# Fitting a two-helix minibinder to RuvA

The surface this binder covers is a patch of beta strands and neighboring loops on RuvA, a bacterial protein that helps move Holliday junctions along DNA. The patch is largely hydrophobic, with leucine, valine and phenylalanine side chains lying beside stretches of exposed backbone. A 63-residue minibinder lays two helices across it.

Target sequence: MIAAVRGRVRRCAGNEVVIGIGPLDLRVMVPTTTASRLSPGLDAELYTHFALQPDQRGFQMALYGFESAEALSIFELLITVSGVGPKGALGLLSGLDANELRTAIIAGDQRALTRAPGIGPRVAARIAGELSERIAAVPLAGEESGSGYAGALEALTNLGYSLVDARQALSGAPPNESAEGLVRLALAFLGRR

Starting binder: SSEDEEEAYKALYNQMKEQMEKMAEKLKKQGGGNEKMYKMLVQMVSPFLQLLEQLIAEAARRR

Folding the sequences together gives this model.
């Protein structure tokens, strides 16, 4: 279930946003790039994940937030990997956007993954090994917006390709490409397999 | 809007309840000696769930 909240930004800095929803103010941990794009006094919509972590004194609670359902889905996949906690996953999404991270995981680009604090070579290999197929199942940003991606996915599925194969073929494609161009690129990719 | 507020409170409620239930299940699997940890979990999370229930009801009344 995708969970998003909309509210008024009270403050934002570093990896933190405080968002007001009626009388409730929420501290939300976000990628650094998300905090830098937000402005106090304006509204924001964040896709959230509530985390509980045991510690020596009981439990820590934290709310993590992302600007897209895609980023949230990727975050939730990352934290299933042994050695990757919410802070590590947030660090990955602070250094690479969702599209870049998807591409790095699918390609097995451990060098890109190890740039995140606390992610060493062993954990990076585990991320790539465990998530490369699963992350291809995450919907691309903009699939539902009438973009070229939506048209391309429809065309590829009408030709008999699975959504997973179609998304993989379109991963990393130029964002400004027309639906026809995206289909052409995807078919070239799928034909070389 | 009060509809947007209500949806946000429900989303938070469901997320917190789900995570609390998952942690409670994990504590059960680790053995019966985790009664103190279970109590701490409930004491920490329950007031937030109760607050969200109140906010949901208030937002629904304003709609």

The binder's first helix runs from the target's I21 past V5 and T48 to F50 and L52. The second returns from the target's F59 and M61 toward P23 and L24.

Every structure here is computed, and every verdict on binding is a prediction from a modeled interface, not a measurement. Each trial mutates the current lead, initially the starting binder, and is compared with it. Mutations always refer to the binder.

## Trial 1: M44Q and R63Q

M44, on the second helix, rests against the target's F59 and M61. R63, at the binder's tail, has no lasting contact.

The pair ranks better and becomes the current lead. Q44 gives up M61 but stays against F59 and hydrogen bonds to its backbone, while Q63 remains free. An amide satisfying exposed backbone is a plausible explanation, although neither mutation is tested alone.

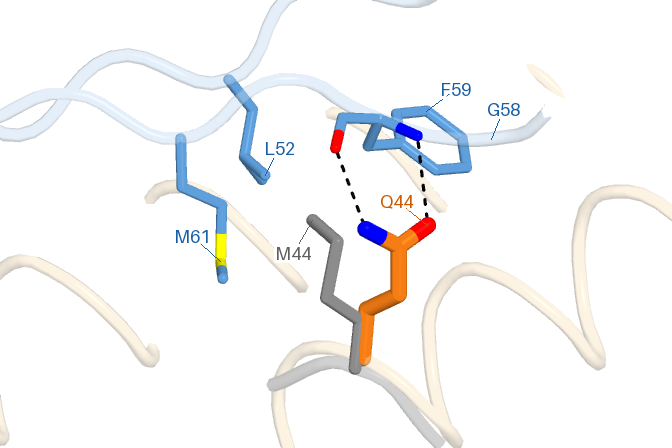
M44Q beside target G58, F59 and M61, with the old side chain in gray, the new one in orange and target residues in blue. Each close-up shows one of several predicted models, with close polar atoms joined by dashes; a bond that most other predictions lack is treated as absent in the text.

## Trial 2: Q15F and L41F

Q15, on the first helix, hydrogen bonds to the target's T48 side chain and the backbone of T48 and F50. L41, on the second, touches the target's L52 and F59.

The predicted loss is large, and the lead is unchanged. The model cannot place this variant reliably, so its contacts are unknown. Phenylalanine cannot make glutamine's hydrogen bonds, and either ring may crowd the interface.

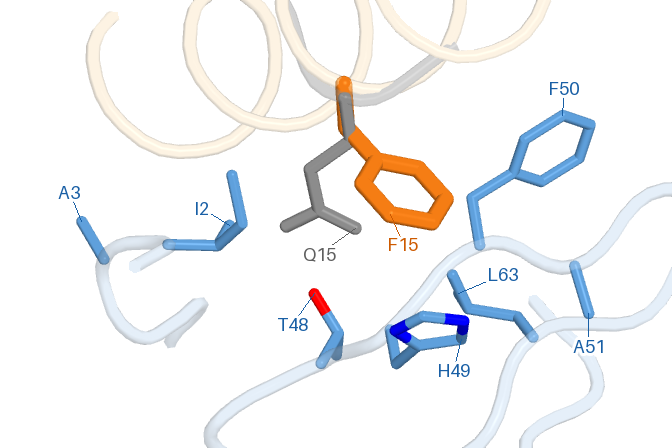
Q15F laid onto the earlier design's pose, near target T48, H49 and F50.

## Trial 3: M16V and Q54R

M16 leans on the target's F50, while the binder's Q54 makes no consistent contact.

The ranking hardly moves, and neither mutation is kept. V16 still reaches F50 and R54 finds no partner, suggesting that a smaller hydrophobic side chain suffices at position 16.

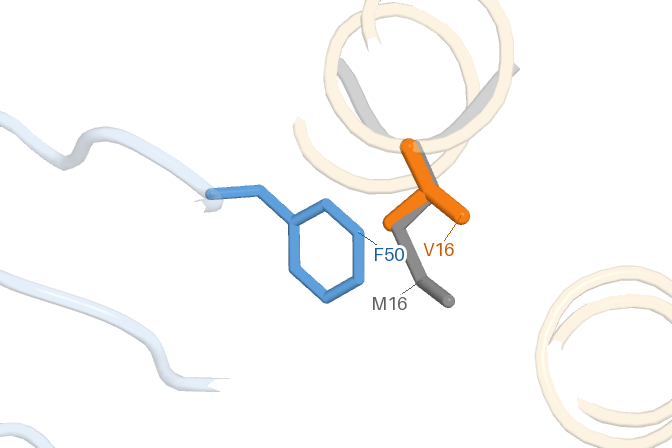
M16V next to target F50.

## Trial 4: Q15N and L41A

Both mutations shorten a side chain: Q15 bonds to the target's T48 and F50, and L41 lies against its L52 and F59.

By the model, this variant is less likely to bind, and it is dropped. N15 retains only the F50 backbone bond, A41 touches only F59, and nearby contacts shift. Asparagine is probably too short to reach T48, though the smaller side chain at 41 could matter as much.

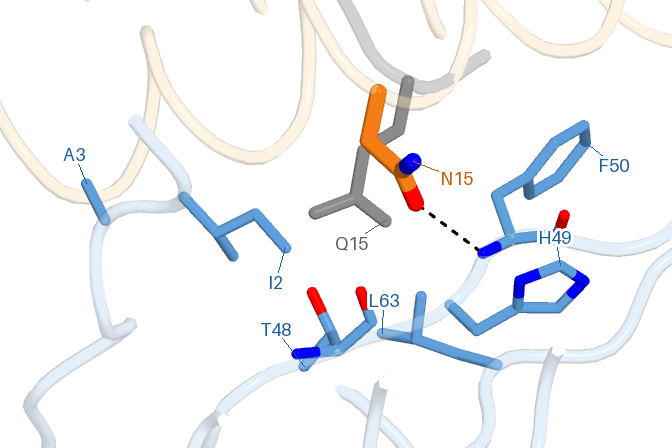
Q15N near target T48, H49 and F50.

## Trial 5: Q19W and Q44Y

Q19 touches the target's F50. Q44 sits against the target's F59 and bonds to its backbone.

The variant ranks far worse and is discarded. W19 spreads over target F50, A51 and L52, and Y44 keeps the backbone bond while adding L52 and M61. However, the binder's M23 loses its hold on target L52, P54 and F59. The large rings may make their contacts by displacing a well-placed neighbor.

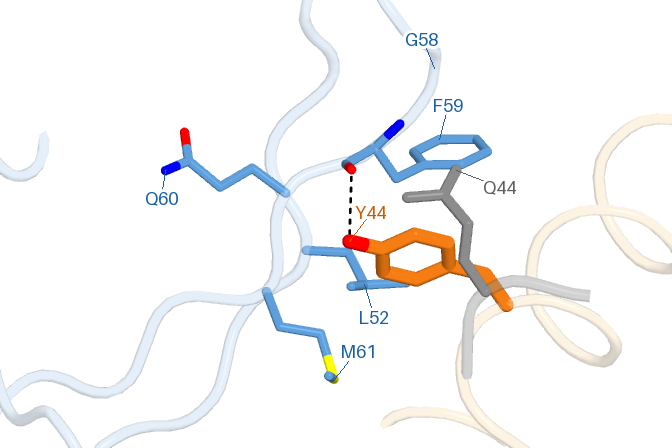
Q44Y among target L52, F59 and M61.

## Trial 6: M16I and L41V

M16 contacts the target's F50, and L41 spans the target's L52 and F59.

A large predicted loss leaves the lead in place. I16 still meets F50, but V41 no longer reaches L52. The binder's Q15 also loses its bond to the T48 backbone, and contacts with target P54 and G58 disappear. Both new side chains branch close to the backbone, which might alter how the helices sit, but the contacts do not fully explain so steep a drop.

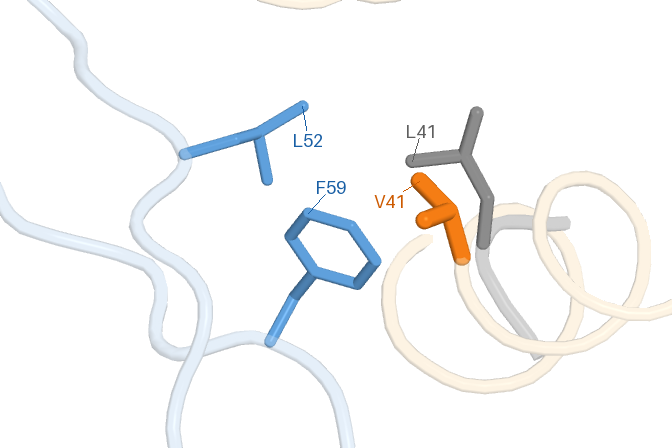
L41V beside target L52 and F59.

## Trial 7: A11I and M16V

A11 only grazes the target's A3, and M16 rests on the target's F50.

This pair is more likely to bind, by the model, and joins M44Q and R63Q in the current lead. I11 settles against target A3 and V5, and V16 keeps F50, although Q15's bond to F50 and M23's contact with target P54 are lost. Since M16V made little difference in trial 3, the likelier contributor is isoleucine, covering hydrophobic surface that alanine left open.

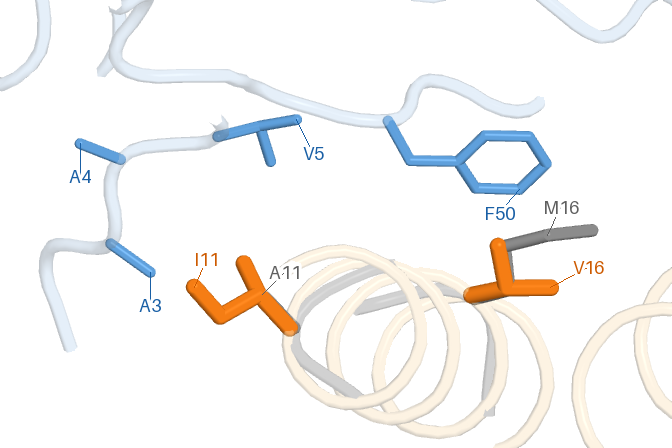
A11I and M16V with target A3, V5 and F50.

## Trial 8: Y9F and M40Q

Y9 lies against the target's I21 and L24 and hydrogen bonds to the I21 backbone. M40 touches G58 in a target loop.

The prediction is essentially unchanged, so the lead stays. F9 keeps the ring contacts without the bond, and Q40 trades G58 for a bond to the target's R57 backbone. Either tyrosine's hydroxyl adds little or the two changes offset each other.

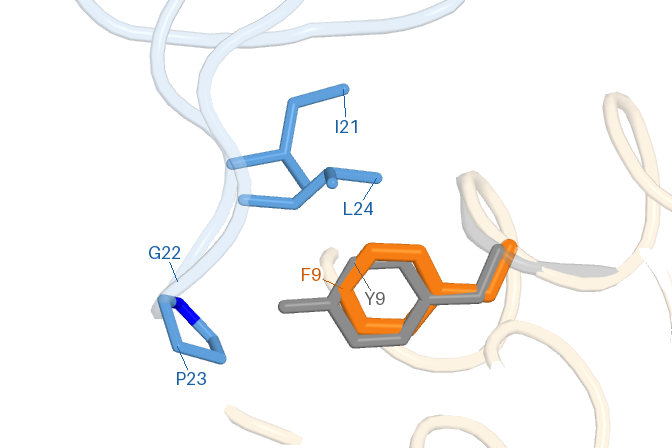
Y9F beside target I21 and L24.

## Trial 9: I11W and L52Q

I11 covers the target's A3 and V5. The binder's own L52 just brushes the target's L24.

The model finds this variant far less likely to bind, and it is set aside. W11 reaches target V5, T48 and L63, while the binder's L12 loses V5 and L63 and Q15 loses its T48 backbone bond. Tryptophan seems to intrude on its neighbors' space, though L52Q may contribute.

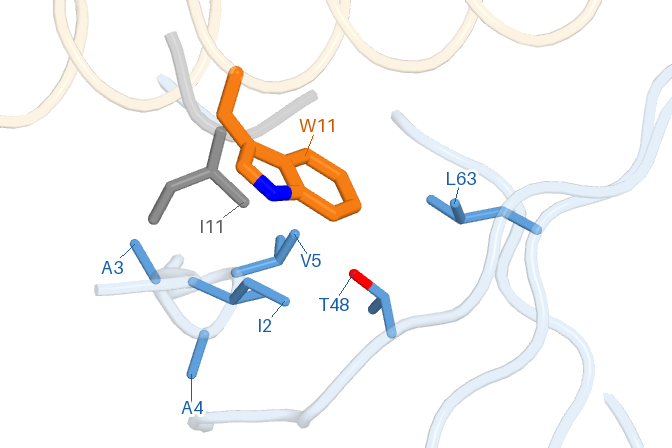
I11W among target A3, V5, T48 and L63.

## Trial 10: Q19K and M40Q

Q19 sits against the target's F50, and M40 against the target's G58.

The result ranks about level with the lead and is not adopted. K19 hydrogen bonds to target H49 and the F50 backbone and touches F50 and L52. Q40 bonds to the target's R57 backbone and touches G58 and F59. These new bonds may do little more than replace bonds to water.

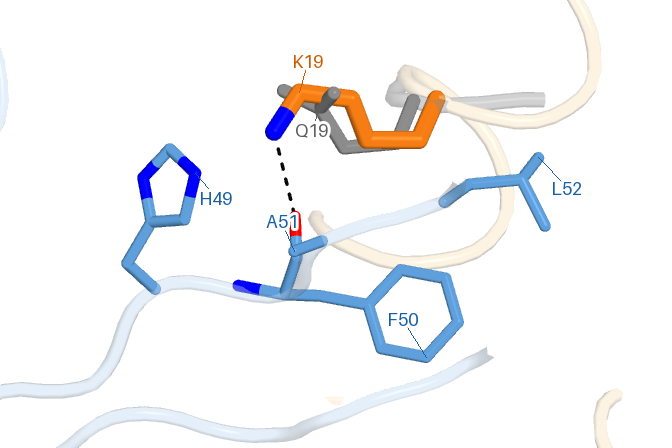
Q19K near target H49, F50 and L52.

## Trial 11: E5D and Y9F

E5 touches the target's I21 and G22. Y9 contacts the target's I21 and L24 and bonds to the I21 backbone.

There is no clear predicted gain or loss, and the lead carries on. D5 keeps I21 alone, and F9 again keeps its ring contacts. A second neutral result with Y9F strengthens the inference that the hydroxyl is dispensable.

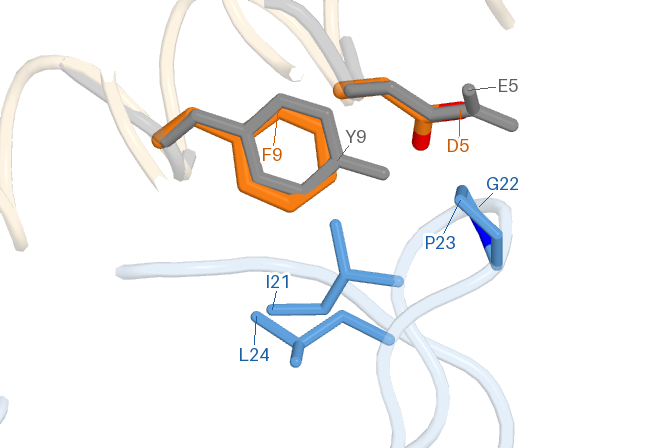
Y9F and E5D alongside target I21, G22 and L24.

## Trial 12: A8G and F48Y

A8 meets the target's I21, and F48 meets the target's L26.

The variant is about as likely to bind as the lead, by the model, and is not kept. G8 only skims target V5, and Y48 shifts to target M61. Elsewhere, Q19 gains target L52 and L55 loses target P23, so these small rearrangements may balance out.

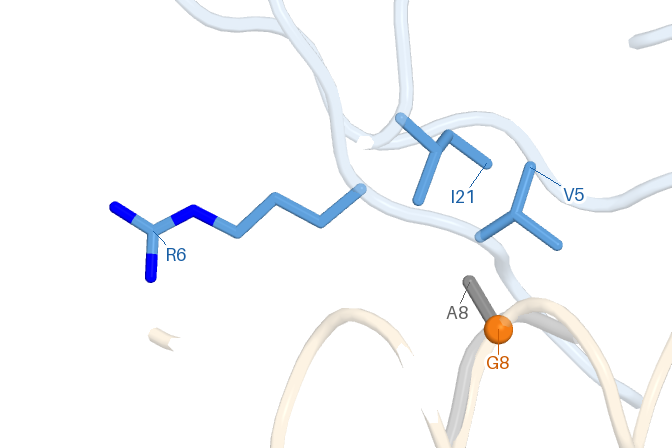
A8G near target V5, R6 and I21.

## Trial 13: E5V and I11M

E5 lies against the target's I21 and G22, and I11 against its A3 and V5.

This pair ranks worse and is dropped. Valine at position 5 keeps both contacts, but M11 misses the target's V5. L55 loses target P23, although Q15 regains its F50 bond. Flexible methionine may fill the space less snugly than isoleucine, or losing glutamate may unsettle the start of the helix.

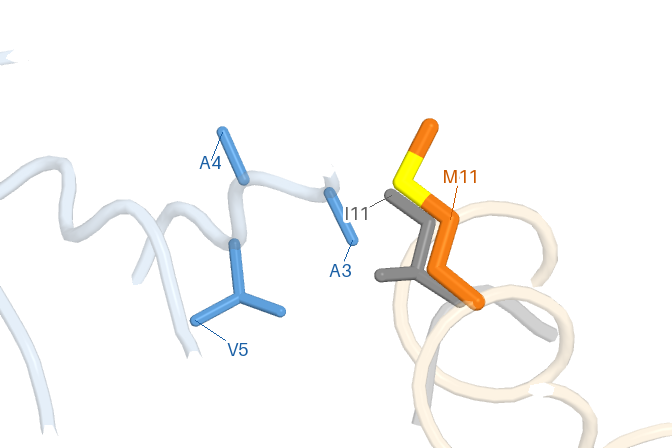
I11M beside target A3, A4 and V5.

## Trial 14: A8V and L12N

A8 touches the target's I21, while L12 nestles among the target's V5, L26 and L63.

The outcome is a large predicted loss, and the lead holds. V8 adds target V5, but the binder's I11 loses it, and N12 makes only glancing contact with leucine's former partners. A polar amide is probably costly in this greasy cluster, and crowding by V8 may add to the cost.

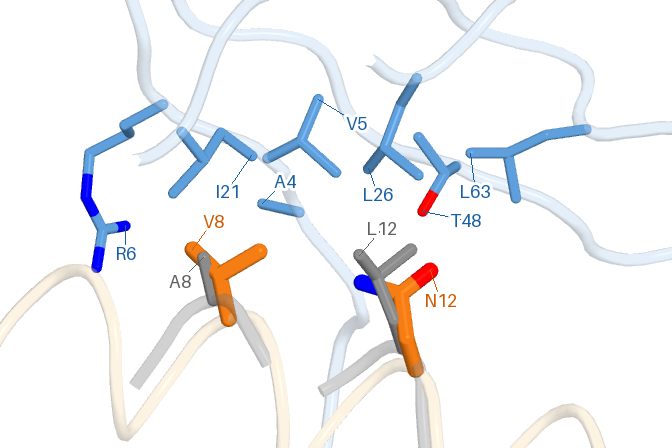
L12N and A8V among target V5, I21, L26 and L63.

## Trial 15: Q19E and L41Y

In the current lead, Q19 contacts the target's F50 and L41 the target's F59.

Binding becomes less likely, by the model, so neither mutation carries forward. Both new side chains keep those partners and add target L52, and the binder's V45 gains target M61. The contacts do not explain the loss, though partly burying a charge or a hydroxyl could.

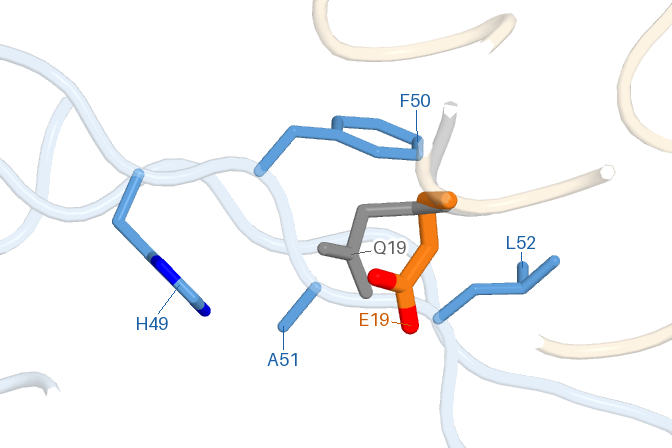
Q19E next to target F50 and L52.

## Trial 16: E5P and V45I

E5 rests on the target's I21 and G22, and V45 on the target's L52.

The variant ranks worse, leaving the lead as it is. P5 scarcely reaches I21, I45 moves to target M61, and the binder's M23 regains target P54. Proline may distort the start of the helix, but its effect cannot be separated from the shift at position 45.

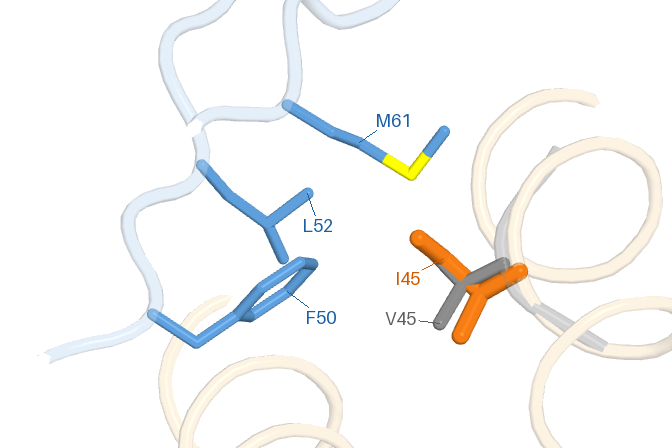
V45I with target F50, L52 and M61.

## Trial 17: Y9H and V16P

Y9 engages the target's I21 and L24, and V16 touches the target's F50.

This variant ranks far worse and is rejected. The model finds no dependable placement for it. Proline in mid-helix removes a backbone hydrogen bond and probably disrupts the first helix, while histidine may also suit the hydrophobic patch poorly.

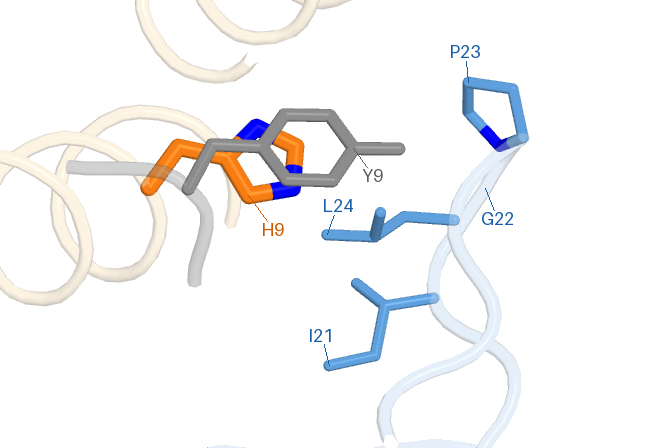
Y9H near target I21 and L24.

## The final design

The best design overall comes from trial 7. It carries A11I, M16V, M44Q and R63Q, ranks better than the start, and has a confidently predicted interface.

Final binder: SSEDEEEAYKILYNQVKEQMEKMAEKLKKQGGGNEKMYKMLVQQVSPFLQLLEQLIAEAARRQ

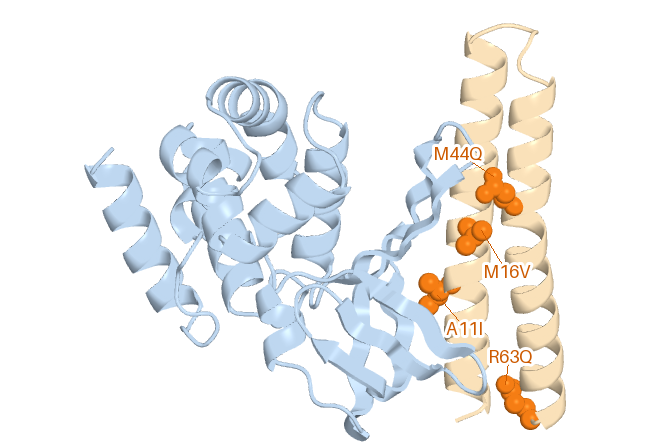
The whole final complex, with the target in pale blue, the binder in pale orange and side chains that differ from the start as orange spheres.

## What RuvA wants from a binder

Because mutations came in pairs, preferences at single positions are inferences. On the binder's first helix, the predictions favor moderately sized hydrophobic side chains: isoleucine at 11 over target A3 and V5, leucine at 12 among V5, L26 and L63, and valine or methionine at 16 against F50. Tyrosine or phenylalanine serves at 9, beside target I21 and L24. Around the target's L52 and F59, they favor keeping the binder's M23 and L41; every variant replacing L41, with a larger or smaller residue, ranks worse.

Where the target offers backbone, the predictions favor glutamine, at binder position 15 for T48 and at 44 for F59. Extra hydrogen bonds from positions 19 and 40 bring no evident gain, and position 5 fares best with an acidic residue.

The changes to avoid are bulky rings at 11, 15, 19, 41 or 44, a polar residue at 12, a shortened side chain at 15, and proline in the first helix. On this surface, the model favors side chains that fit their own space and leave their neighbors in place.